Design review of a minibinder against DNA recombination-mediator protein A

The target is DNA recombination-mediator protein A from Alphaproteobacteria, possibly a single domain of it.

Target sequence: MPSESLAAHNAPSVLANAPIAFFCSRSCPGDIILKAQDWANARGPESALVIGGFHTPVERDVLRILLRAGAPFIVVLARAEQGWRAPKPLGPAIKAAVASGTAQIVSPFPATQRRTTGATAETRNRHILTLCNTVLIAHASPGGKTEALAGEAIAGGLRVETFESPSNANLMALGATTGSMQ

Starting binder: MSESEKIIKEIEEEIKKFPDPLNKEYKKMWELFKKEYEKNPRLLKMFLRNLKERRRRLKERRKKKE

All structures and changes in binding described here are computed predictions, not laboratory observations.

1. The first mutant carries the swap E53Q, in the binder's third helix. The starting design is the reference, and because it has no reliably predicted position on the target, no contacts can be assigned to E53. The mutant scores about level with it, and the swap is dropped. Q53 lies against target N133 and hydrogen-bonds to it, but this pairing of amides brings no evident gain.

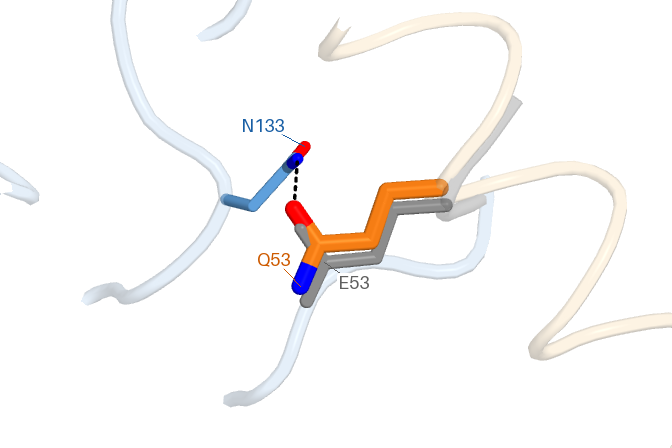
E53Q beside target N133, with the old side chain in gray, the new one in orange and the target in blue. Here and below, any dashes link polar atoms that lie close in one sampled model; a bond that most other predictions lack is treated as absent in the text.

2. R49S replaces a long, positively charged side chain in the third helix with a small polar one. The contacts of R49 are likewise unknown. This mutant is a better predicted binder and becomes the reference. S49 only grazes target V14 and N133, so the benefit probably comes from removing the arginine, whose bulk or charge may keep the helix from settling against the target.

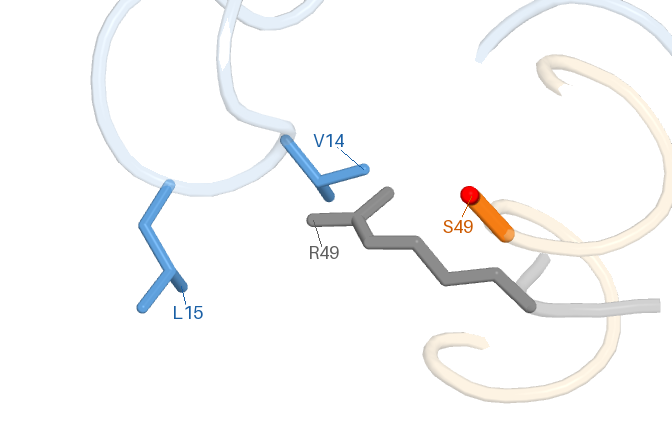
R49S with target V14 and L15.

3. Y37L/N50S/R54T/R57E spans the binder's second and third helices. In the reference, Y37 rests on target H127 and L131 and hydrogen-bonds to T130. Binder N50 and R54 hydrogen-bond to the target backbone between L129 and C132, and to N133, while binder R57 sits near the similarly charged target R159. The mutant scores far below the reference and is discarded. It has no dependable placement, plausibly because the shorter side chains cannot maintain those hydrogen bonds, though no single swap can be blamed.

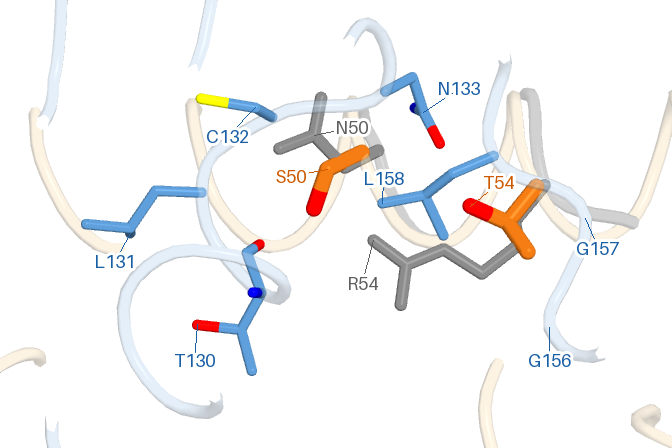
N50S and R54T laid onto the reference pose, with target T130 to N133 and G156 to L158.

4. In L22Y/L43K/R54K/R61A, two swaps fall at the binder's margins, where L22 brushes target A155 and G156, and R61 brushes target I154 and G157. The others affect L43, which leans on target L131, and the backbone-binding R54. The result is a much poorer predicted binder, and the reference stands. No new contacts can be trusted. Lysine at 43 may put a charge against a nonpolar surface, and lysine at 54 keeps the charge but lacks arginine's broad array of hydrogen-bond donors. Either could contribute.

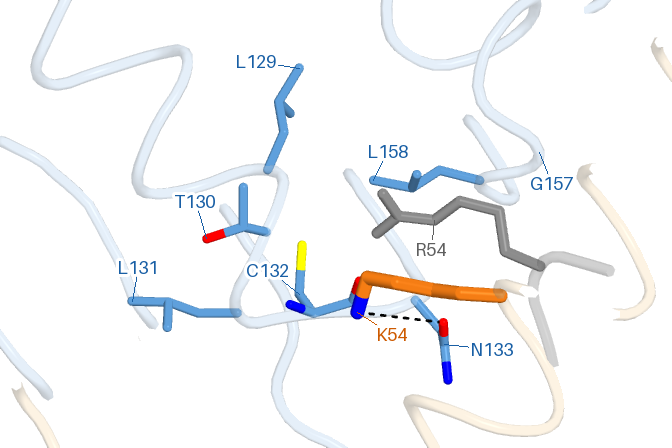
R54K with target L129 to N133, G157 and L158.

5. M29Y/E36M/R54Y/R61Y introduces three tyrosines and a methionine. On the second helix, M29 lies against target R126 and T130, and E36 against target S107 and P108. Binder R54 and R61 have the contacts already described. This mutant falls far below the reference and is not kept. With its position unresolved, one possible explanation is that rigid rings fit poorly where flexible side chains lay, and that tyrosine cannot bridge backbone carbonyls as arginine does.

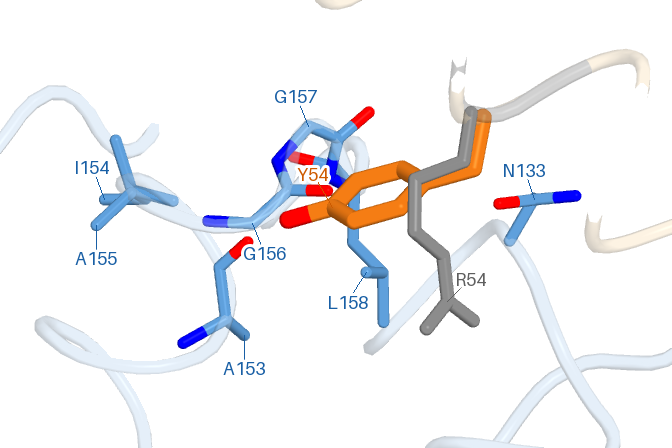
R54Y superimposed on the reference pose, with target N133 and A153 to L158.

6. E36T/M46E changes the glutamate beside target S107 and P108, together with a third-helix methionine that rests on target L131. Predicted binding is much poorer, so neither swap is retained. The binder no longer settles in a clear position. A carboxylate next to the target's leucine would be costly to bury, and threonine is a weak helix former, but the two effects cannot be separated.

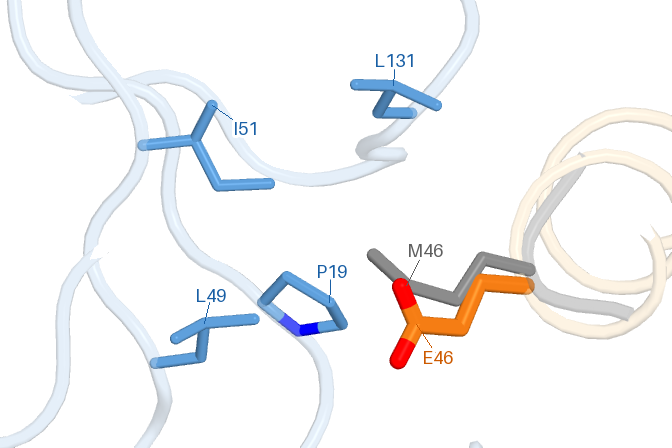
M46E laid onto the reference pose, with target P19, L49, I51 and L131.

7. M46A, on its own, trims the methionine touching target L131 to a methyl group. The mutant scores far below the reference and is set aside. It has no reliable pose either. Since no charge is added, lost nonpolar contact is the likely cause: with the rest of the sequence as it stands, the binder seems to depend on the reach of M46.

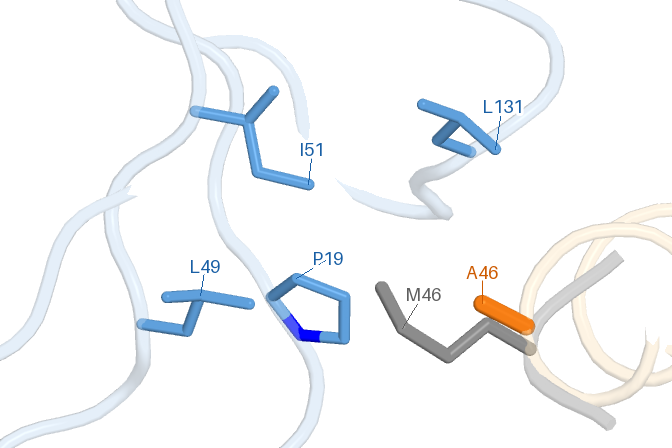
M46A with target P19, L49, I51 and L131.

8. Y26L/F33Q/N40Y/F47E removes three aromatic rings and adds one in a binder loop. Y26 hydrogen-bonds to the backbone of target G156, and F33 covers target P108, T123, H127 and T130. The loop residue N40 just reaches target Q104, and F47 sits on target T130. This is a far poorer predicted binder, and the reference is unchanged. Its contacts are uncertain, but making positions 33 and 47 polar may strip nonpolar cover from the target helix around T130, or disturb the binder's own fold.

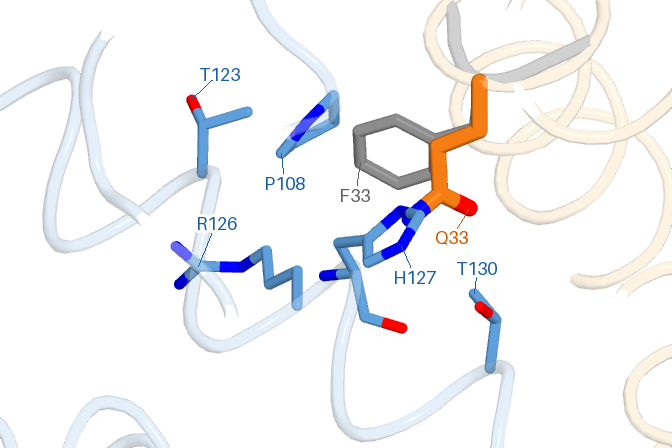
F33Q superimposed on the reference pose, with target P108, T123, R126, H127 and T130.

9. E36I puts a branched hydrophobic residue where the binder's glutamate meets the target loop at S107 and P108. It scores below the reference, so E36 stays. No convincing pose emerges. Methionine and threonine at this position also appear in losing mutants, but only this swap isolates it. The site may be partly exposed, suiting a side chain that offers its stem to the proline and its charged tip to water.

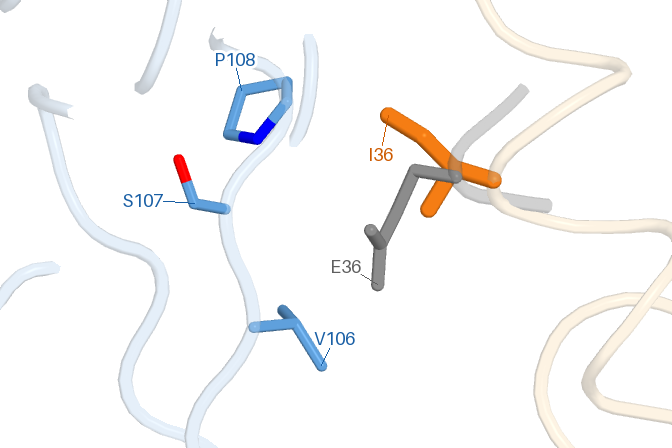
E36I with target V106, S107 and P108.

10. F33L/R54A shrinks two binder residues. F33 lies across target P108 and the helix around H127, while R54 rests on target L158 and hydrogen-bonds to target N133 and the backbone of L129 and C132. The pair makes a much poorer predicted binder and is rejected. The complex cannot be modelled with confidence, but an alanine side chain could form none of those bonds. Four different replacements of R54 have now accompanied large losses, which suggests that it matters, although each came with other swaps.

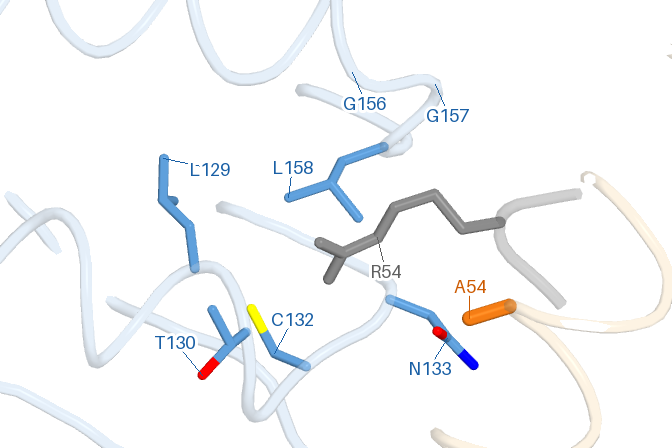
R54A with target L129, T130, C132, N133 and G156 to L158.

11. M29E places an acid on the second helix, where methionine contacts target R126 and T130. The mutant scores below the reference and goes no further. A salt bridge to target R126 might look attractive, yet there is no trustworthy pose to support one. Methionine probably serves as a nonpolar partner for the arginine's stem and the threonine's methyl group, a role glutamate fills less well.

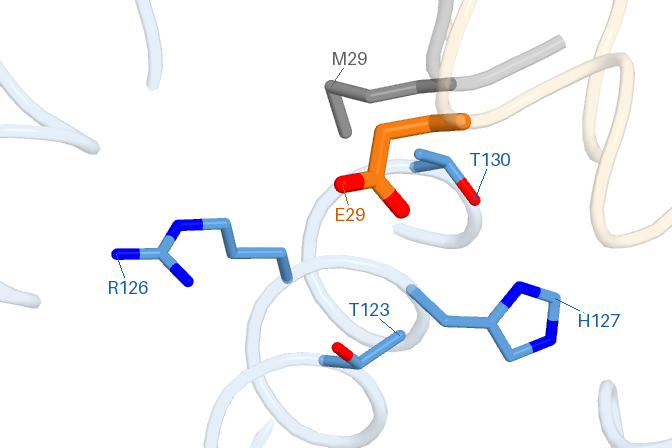
M29E with target T123, R126, H127 and T130.

12. R57S removes the third-helix positive charge that lies close to target R159. It gives a poorer predicted binder, and R57 is retained. The mutant lacks a well-defined placement, and the known contacts do not explain the loss, since easing repulsion should help. The long side chain may supply packing or helix stability that serine cannot.

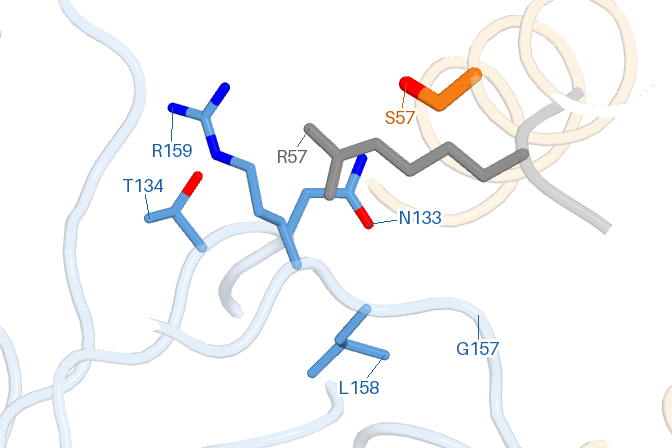
R57S with target N133, T134 and G157 to R159.

13. R42L/E53S removes two charges from the third helix. R42 makes only glancing contact with target L49 and Q104, and E53 lies against target N133. The mutant scores above the reference and takes its place. L42 now rests on target L15, while S53 skims target N133 and G157. Nearby, binder N40 gains a hydrogen bond to target Q104, L43 reaches target V106, and M46 reaches target L49, although binder N50 and R54 give up some bonds to the target backbone. A closer nonpolar fit at the start of the third helix may outweigh those losses, but either swap could be responsible.

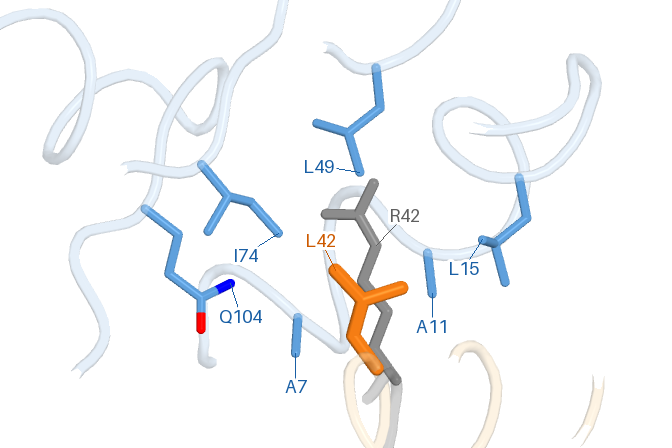
R42L with target A7, A11, L15, L49, I74 and Q104.

14. L22D puts an acid in the second helix, replacing a leucine that has no persistent target contact in the current reference. The mutant is a better predicted binder and is carried forward as the reference. D22 makes no lasting contact either, so the interface does not account for the gain. Aspartate near the beginning of a helix can stabilize it, which might help the binder hold its shape.

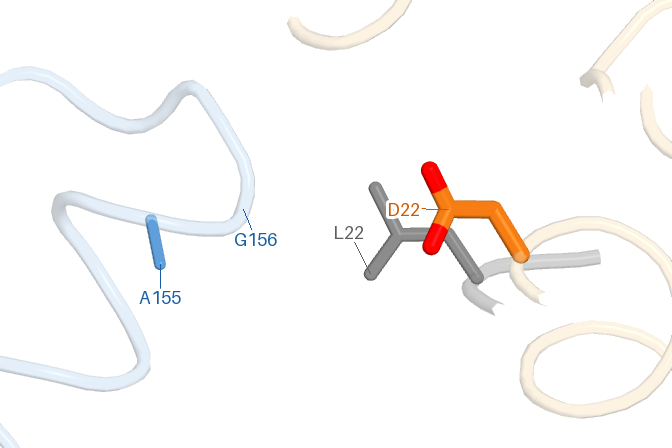
L22D with target A155 and G156.

15. L32E/F33V/M46A/R56K alters both of the binder's contacting helices. L32 grazes target P108, and F33 lies on target P108, T123 and H127. M46 sits among target L15, L49, I74 and L131, while R56 has no regular partner. This mutant scores above the reference and replaces it. E32 and K56 make no sustained contact, V33 lightly touches target H127 and T130, and A46 fits against target P19 and L131. Binder Y37 gains contact with target V106, L43 trades target L131 for I74, and the N50 backbone hydrogen-bonds to target N133. M46A was very costly alone in mutant 7, so its effect appears to depend on the surrounding sequence. Perhaps smaller residues at both 33 and 46 let the helices reseat together, with L42 now supplying nonpolar contact, but no individual swap can be credited.

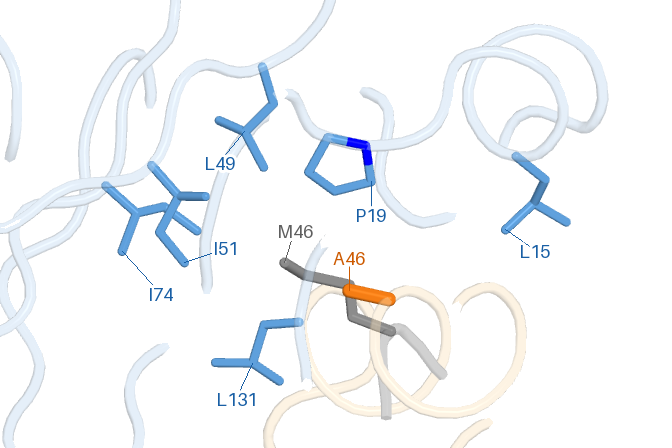
M46A with target L15, P19, L49, I51, I74 and L131.

Mutant 15 is the best design overall and a far better predicted binder than the start. It carries L22D/L32E/F33V/R42L/M46A/R49S/E53S/R56K, and its interface is modelled with confidence.

Final binder: MSESEKIIKEIEEEIKKFPDPDNKEYKKMWEEVKKEYEKNPLLLKAFLSNLKSRRKRLKERRKKKE

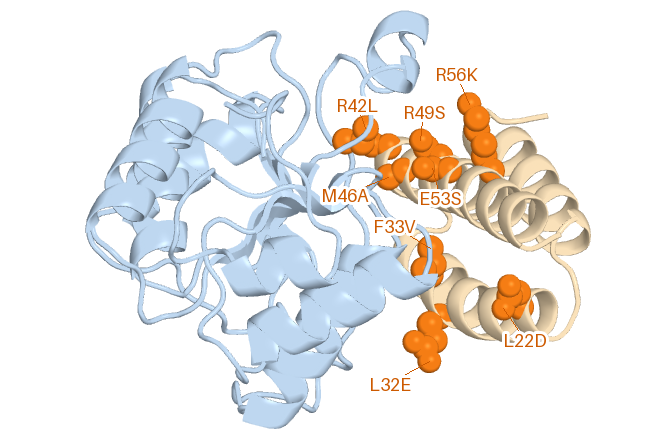
The whole final complex, with the target in pale blue, the binder in pale orange and the side chains that differ from the start as orange spheres.

The predictions favor a binder that combines nonpolar packing with hydrogen bonds to the target's exposed backbone, mostly from its third helix. Binder L42, L43 and A46 cover the hydrophobic patch formed by target P19, L49, I74, V106 and L131, flanked by K45 on target L15 and F47 on target T130. From the second helix, Y37 lays its ring against target V106, H127 and L131 and hydrogen-bonds to H127, while E36 rests on target P108. Between the helices, binder N40 bonds to target Q104.

Farther along, the favored side chains are hydrogen-bond donors with enough reach to find the target backbone: N50 for target L129 and C132, R54 for target L129 and G156, and R61 for target I154 and A155. Binder R57 and L58 add packing along target G156 to R159. Small serines at binder positions 49 and 53 suit the approach to target N133, with the clearest evidence at 49.

The predictions argue against arginine at binder position 49 and against E36I, M29E and R57S, however appealing the last two look on charge alone. Less directly, they argue against replacing R54 or putting charges at 43, 46 or 47. Smaller nonpolar residues at 33 and 46 are favored only in the final combination, so a change of size at either is best judged together with its neighbors.